The target is an SMI1/KNR4 family protein from Streptomyces, or possibly a single domain of one. Its binding site spans strand residues, including W36, L54, S69, T77 and W79, and the neighbouring loops, which carry D21, E23, H52, D53 and the C-terminal L92.

Target sequence: MASSQLPPGWTLEEIRRVSGDREARPLHTARVVTGWPVQSGRLRPEIVLGFHDLCLVKAVNDEDWYMGSLNDDGSVTCWSVYGNFYDALRGL

The starting design is a 77-residue minibinder that meets this site with two helices.

Starting sequence: NDLSKAEVEETFQILANMVRLHYKHVLILEAQGASPEIIQQAKDNYKAAIQILLDFLAMAEEQRRRRRANGDDDDDN

Structure prediction before any mutation:
Amino acid sequence: MASSQLPPGWTLEEIRRVSGDREARPLHTARVVTGWPVQSGRLRPEIVLGFHDLCLVKAVNDEDWYMGSLNDDGSVTCWSVYGNFYDALRGL
Amino acid sequence: NDLSKAEVEETFQILANMVRLHYKHVLILEAQGASPEIIQQAKDNYKAAIQILLDFLAMAEEQRRRRRANGDDDDDN
Repeated sequence: MASSQLPPGWTLEEIRRVSGDREARPLHTARVVTGWPVQSGRLRPEIVLGFHDLCLVKAVNDEDWYMGSLNDDGSVTCWSVYGNFYDALRGL
Repeated sequence: NDLSKAEVEETFQILANMVRLHYKHVLILEAQGASPEIIQQAKDNYKAAIQILLDFLAMAEEQRRRRRANGDDDDDN
């Protein structure tokens, strides 16, 4: 899928308001997403949101949300995990 | 100098928290309408914090790989 998605029930304006990040935006999922230290493999991203150079990622078949950083090559390295989107958004 | 599994986790948490604090500082300065120079310095500090975290993760992965290659299995205490 070459499109960008938002979490169900959320608008971009709500995400920007809650995070305080006026530049928050959805990113395309056609990118390499990897985890550390708990996830050493690749994630299958379903939703990727950008907050300056931080990212929140929802992976296919995974109920958790991952926080990571956007690398210069467009890949994302994830290093924190949250049980739901609101907690991840507050963890920014 | 090798870190224990627990020390790796603790250091990771500290560095990840520093990244988030620098990020919040950028957001605060932007909301306050700080000068472009002050905001840019905060953004530079924030990107530096990200790089420090990523460098640590790479070092921790190399330590883990070396220990496994040498058969050195440490338990965290």

Every structure and effect described here is a computed prediction, and no binding has been measured. Each design alters the incumbent, the best binder up to that point, and is compared with it. All substitutions are in the binder.

The first design makes E10I, replacing a helix 1 glutamate that has no steady contact with the target. Where this substitution is made, predicted affinity climbs, and the design becomes the incumbent. The isoleucine makes no steady contact either, so the interface does not explain the gain, which may arise within the binder itself.

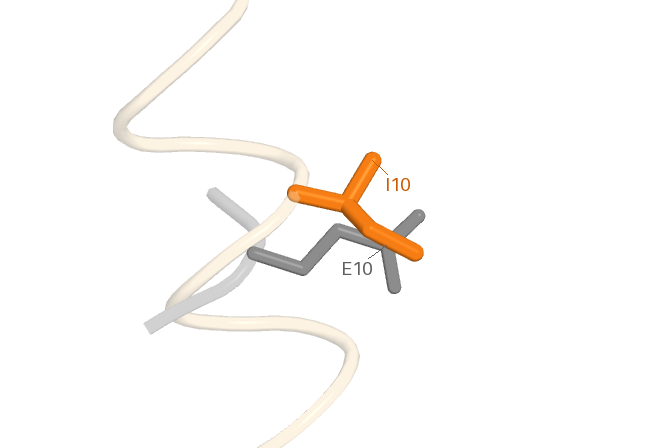
E10I is shown with the old side chain in gray and the new one in orange; target residues, blue in the close-ups, are too distant to appear here. Here and below, any dashes link polar atoms that lie close in one sampled model; only those that persist from model to model count as bonds in the text.

L54K changes a helix 2 leucine that rests against the target's T77. With the lysine installed, the binder is predicted to be inferior, and the incumbent stands. The new side chain hydrogen bonds to the target's N71 but leaves T77, which suggests that an exposed polar bond is poor compensation for nonpolar packing.

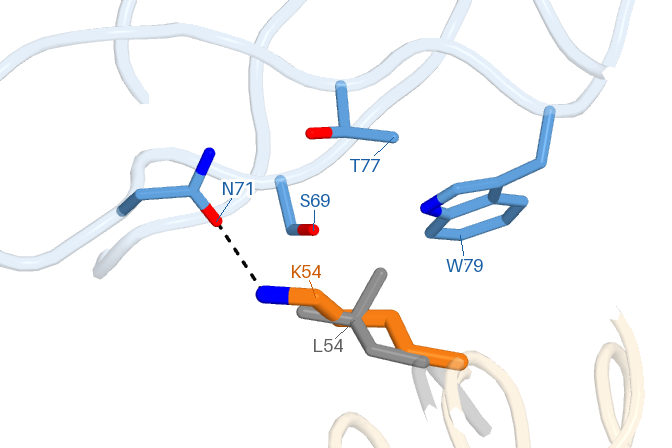
L54K is shown with the target's S69, N71, T77 and W79.

Further along helix 2, L57K replaces a leucine lying against two target tryptophans, W36 and W79. This likely makes a far looser binder than the incumbent. The lysine still reaches W36 and adds the target's T77, but loses W79. A charged, flexible chain probably covers these rings less well than a compact hydrocarbon.

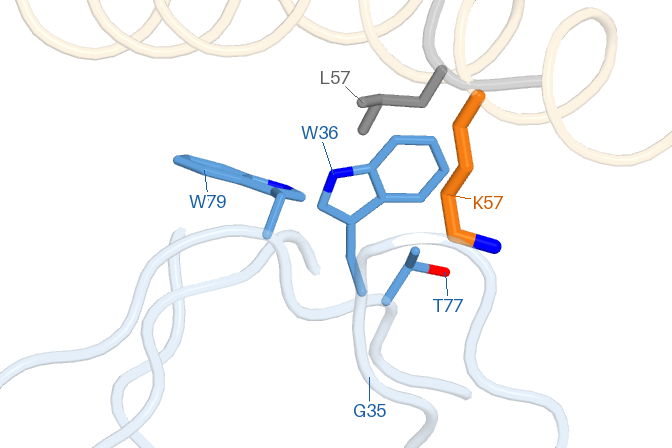
L57K is shown with the target's G35, W36, T77 and W79.

L54N returns to the binder leucine that touches the target's T77. The substitution is likely to be highly detrimental to binding. The asparagine hydrogen bonds to the target's S69, while the T77 contact disappears, as does a bond from the binder's R20 to the backbone of target G91. Both polar replacements trade packing for a hydrogen bond, and the shorter one fares worse, perhaps because it offers less nonpolar surface.

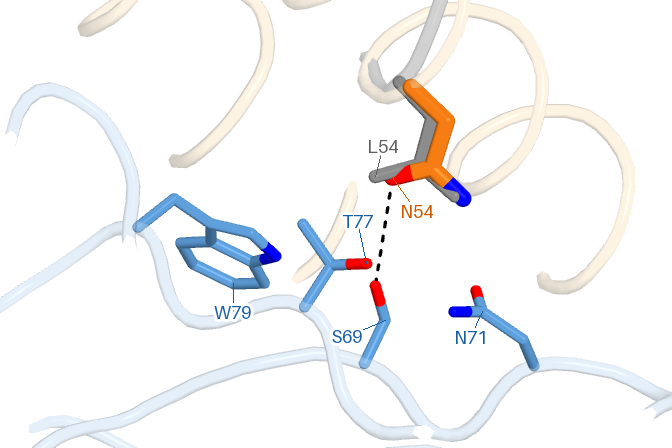
L54N is shown with the target's S69, N71, T77 and W79.

In helix 1, E30W removes a glutamate that hydrogen bonds to the target's H52 while sitting near the like charge of target E23. Where it is made, modelled affinity falls steeply. The tryptophan leans against H52 without hydrogen bonding to it. That bond may be worth more than relief from the repulsion, and the bulky ring may also fit this polar edge poorly.

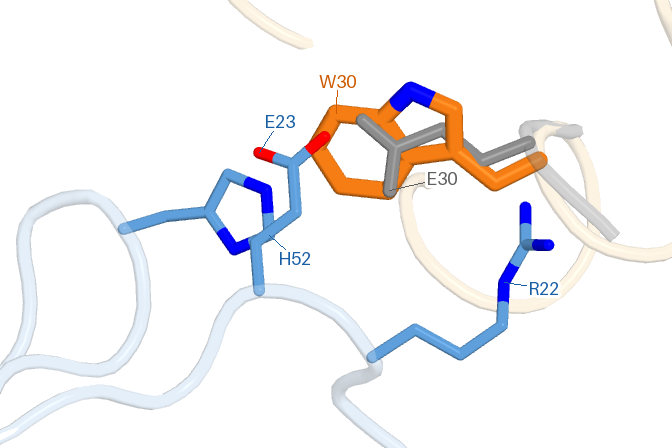
E30W is shown with the target's R22, E23 and H52.

R20G concerns a helix 1 arginine that hydrogen bonds to the target's Y82 and G91 backbone and lies along its L92. With glycine installed, the binder is expected to prove markedly inferior. The position no longer has any steady contact with the target. Losing this hold on the target's C-terminus is the likely cost, possibly compounded by glycine's tendency to destabilize helices.

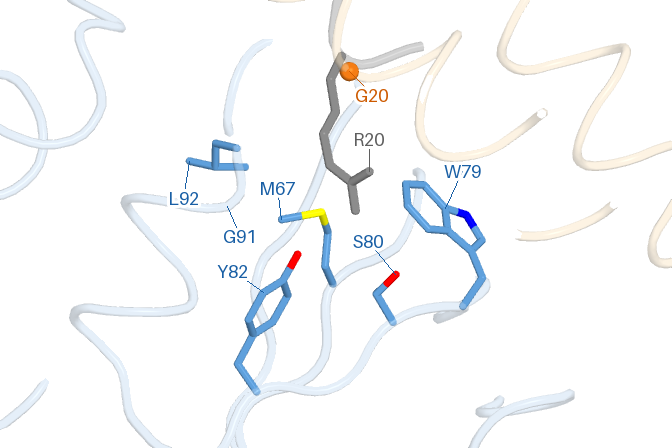
R20G is shown with target residues including Y82, G91 and L92.

Y23R+L27K alters adjacent turns of helix 1. The binder's Y23 hydrogen bonds to the target's D21 and nestles among its D21, F51, H52, L54 and L92, while the binder's L27 also touches D21. The pair likely makes a much looser binder. The complex cannot be modelled with confidence, so no new contacts can be assigned. Removing an aromatic ring from a largely nonpolar pocket is a plausible cause, but this design cannot separate the two substitutions.

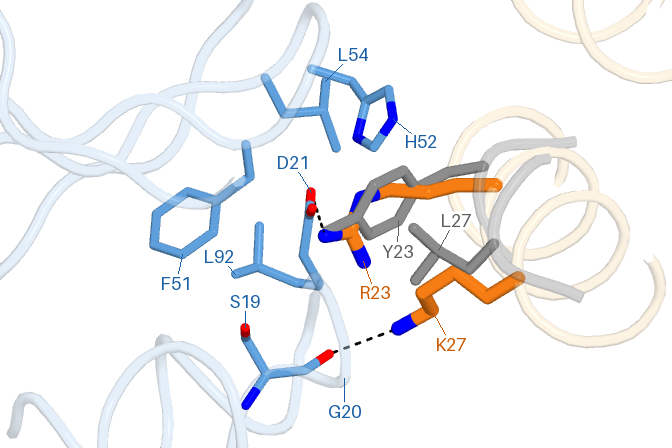
Y23R+L27K is shown with target residues including D21, F51, H52, L54 and L92.

L53E puts an acid in place of a helix 2 leucine that contacts the target's W79. Relative to the incumbent, it is likely to be strongly detrimental. The glutamate still lies against W79, so contact alone is evidently insufficient. A carboxylate is costly to strip of water, and the tryptophan probably offers little in return.

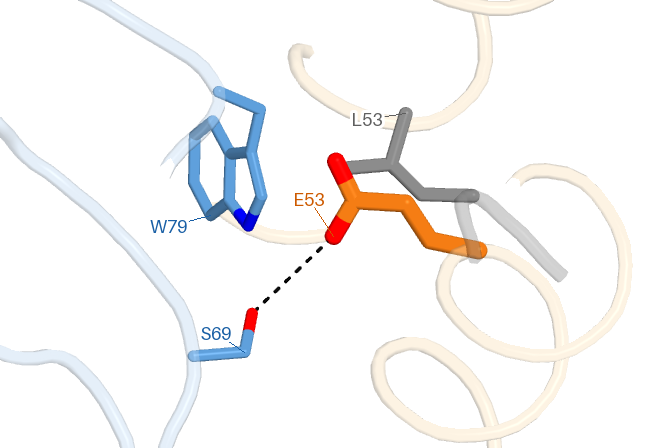
L53E is shown with the target's S69 and W79.

L27K now appears alone, replacing the leucine beside the target's D21. Where it is made, predicted affinity drops sharply. The lysine stays against D21 and hydrogen bonds to the backbone of target S19 and L92, while the binder's K24 loses its own bond to L92. The two lysines may compete for the target's C-terminus. Since L27K is so costly by itself, the earlier pair says little about Y23R.

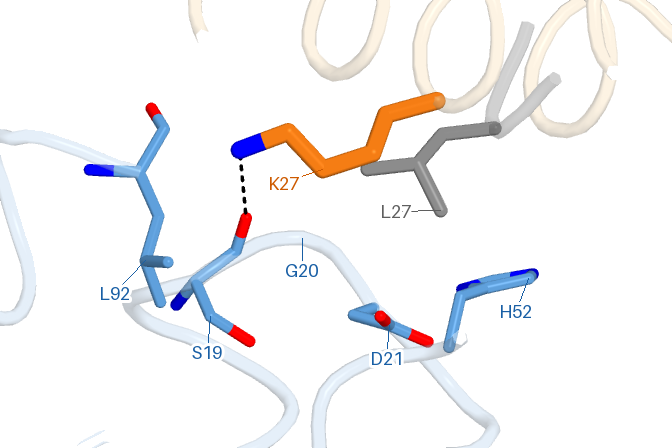
L27K is shown with the target's S19, G20, D21, H52 and L92.

L53D places a shorter acid where leucine meets the target's W79. With it installed, the binder is predicted to be far inferior. The aspartate only grazes W79, and the binder's L57 loses its contact with that ring too. Charge, short reach and aspartate's weak preference for helices may all contribute.

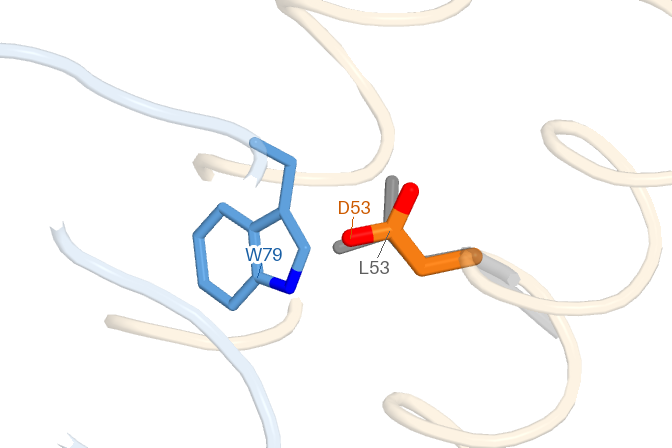
L53D is shown with the target's W79.

L53T exchanges the same leucine, again giving up its fit against the target's W79, for a small neutral residue. It likely makes the binder much looser than the incumbent. The threonine has no steady target contact. Charge therefore cannot be the whole problem at this position, and the three replacements together point to a need for a sizeable nonpolar side chain.

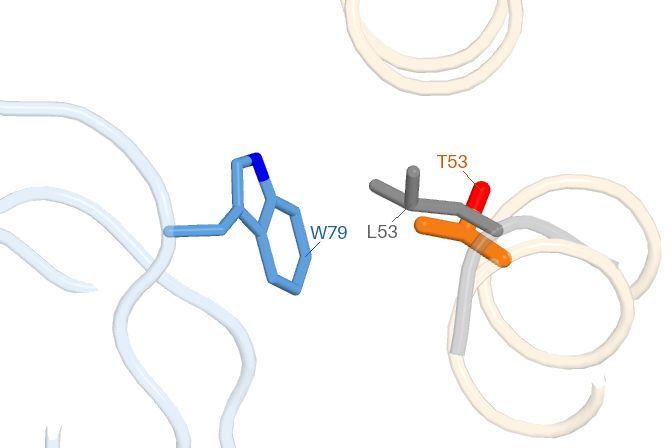
L53T is shown with the target's W79.

E30R reverses the charge of the glutamate that bonds to the target's H52 and lies near its E23. The substitution is likely to be severely detrimental to binding. The arginine forms a salt bridge with E23 but gives up the H52 hydrogen bond. As with tryptophan, losing that bond may matter most, since a salt bridge exposed to water often contributes little.

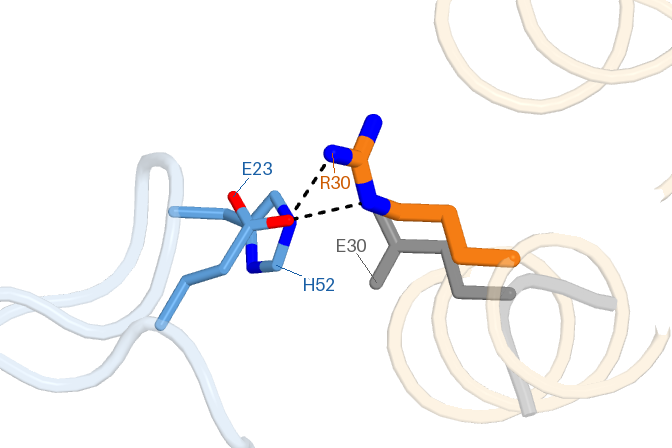
E30R is shown with the target's E23 and H52.

Y23F+L53P removes the hydroxyl through which the binder's tyrosine bonds to target D21, and replaces the leucine against target W79. Where both are made, computed affinity declines greatly. The phenylalanine keeps the target's F51, L54 and L92 but loses D21 and H52. The proline makes no steady contact, and the binder's L57 parts from W79. Proline probably distorts helix 2, although the loss cannot be divided between the substitutions.

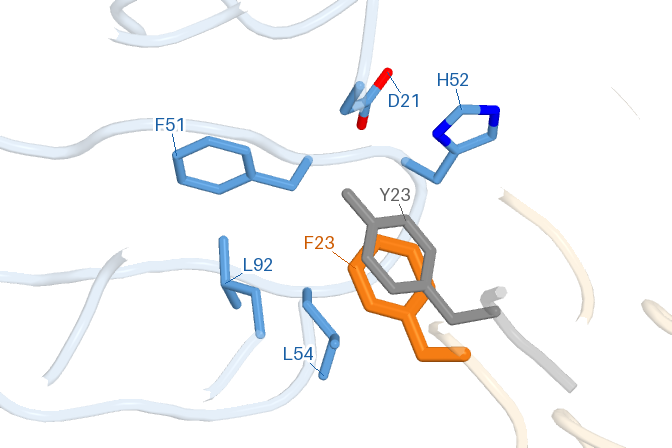
Y23F is shown with the target's D21, F51, H52, L54 and L92.

E30K offers another positive residue in place of the glutamate near the target's H52 and E23. With it installed, the binder is expected to be inferior, though less so than with arginine or tryptophan. The lysine both forms a salt bridge with E23 and keeps a hydrogen bond to H52, which may explain the milder loss. The contacts do not explain why glutamate remains preferable.

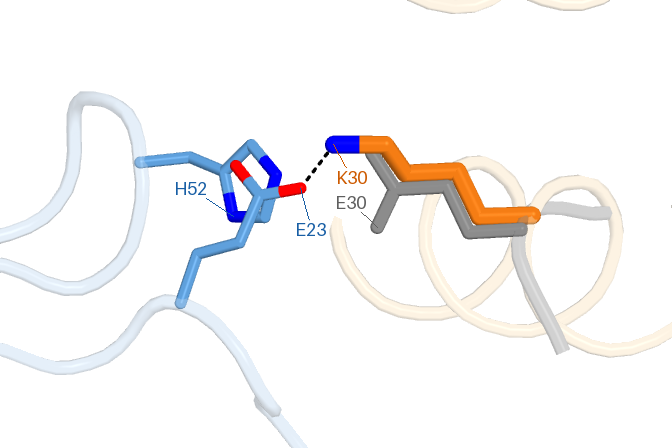
E30K is shown with the target's E23 and H52.

L57N puts a small amide in place of the leucine spanning the target's W36 and W79. This likely makes a far looser binder. The asparagine merely brushes the target's G35, W36 and T77 and no longer reaches W79. Like lysine, it seems to leave the tryptophans without an adequate hydrophobic partner.

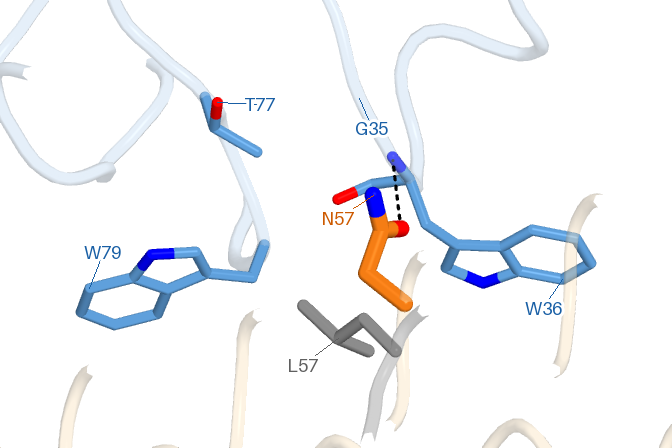
L57N is shown with the target's G35, W36, T77 and W79.

A16K lengthens a helix 1 alanine that, in the incumbent, makes only glancing contact with the target's W79. The substitution is likely to be beneficial for binding, and this design, which retains E10I, becomes the incumbent. The lysine lies along W79 and hydrogen bonds to the target's S80, while the binder's F12 gains contact with target W36. Lysine probably suits this position because its methylene chain adds packing, and its amine finds a partner, without sacrificing a large hydrophobic residue.

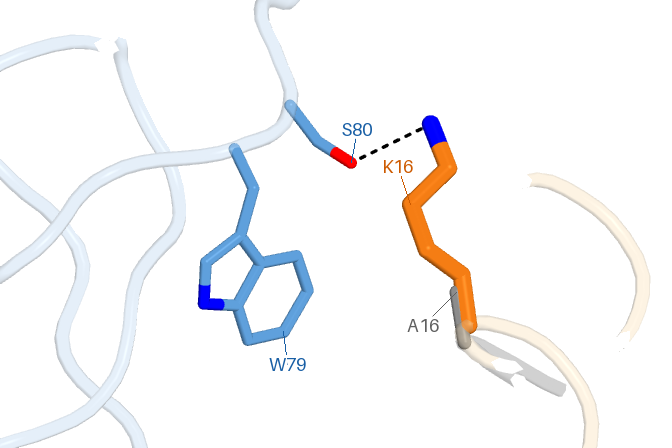
A16K is shown with the target's W79 and S80.

Y46K+L57I changes two helix 2 residues. In the incumbent, the tyrosine rests against the target's D53 and L54, and the leucine contacts its W36 and W79, with a backbone hydrogen bond to W36. Where both are made, predicted affinity rises, and the pair is carried forward. The lysine forms a salt bridge with D53, and the isoleucine keeps both tryptophans, though not the backbone bond. The binder's I50 also gains contact with target S69, and its E61 with W36. Complementary charge alongside preserved hydrophobic packing may account for the gain, but neither substitution can be credited alone.

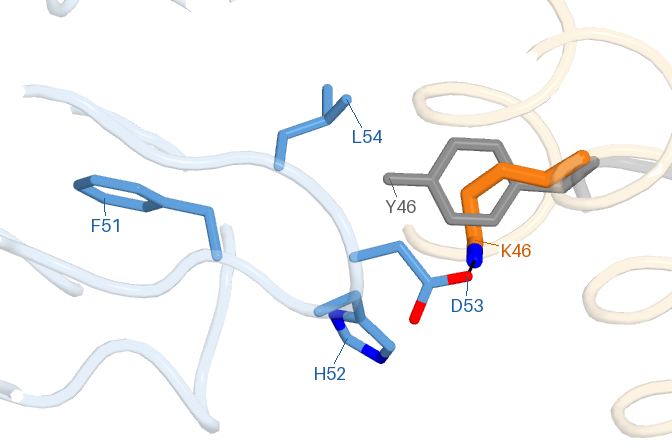
Y46K is shown with the target's F51, H52, D53 and L54.

The best design overall is thus E10I+A16K+Y46K+L57I. It is predicted to bind far better than the starting design, and its interface is modelled with confidence.

Final sequence: NDLSKAEVEITFQILKNMVRLHYKHVLILEAQGASPEIIQQAKDNKKAAIQILLDFIAMAEEQRRRRRANGDDDDDN

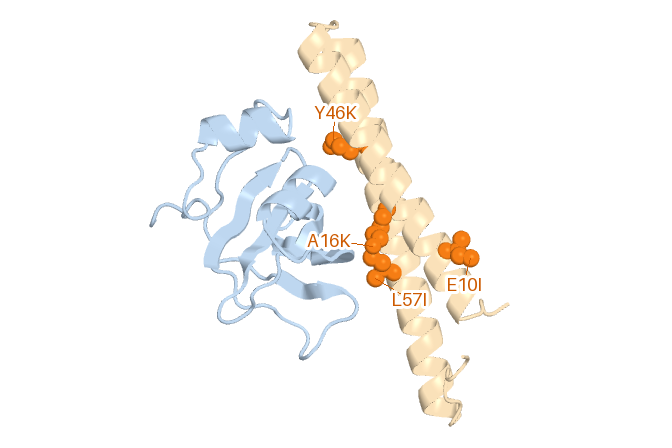
The final complex is shown with the target in pale blue, the binder in pale orange and the side chains that differ from the start as orange spheres.

The predictions favor a binder that covers the target's W36, T77 and W79 with hydrophobic side chains: leucine at binder positions 53 and 54 and leucine or isoleucine at 57, accompanied by F12. On helix 1 they favor lysine at 16 to reach the target's W79 and S80, arginine at 20 to hold its C-terminus, leucine at 27 beside its D21 and glutamate at 30 to bond with its H52. The binder's Y23 fills the pocket around the target's F51, L54 and L92, although it is never varied alone. Lysine at 46, facing the target's D53, is supported only in combination with L57I, and isoleucine at 10 is favored without touching the target.

The predictions argue against polar or charged replacements for the binder's interface leucines, against glycine at 20 and, less directly, against proline within helix 2. They also discourage choosing a positive residue simply because a target acid is nearby, as at positions 27 and 30. On this surface, a new hydrogen bond or salt bridge appears most useful when the existing hydrophobic core of the interface stays intact.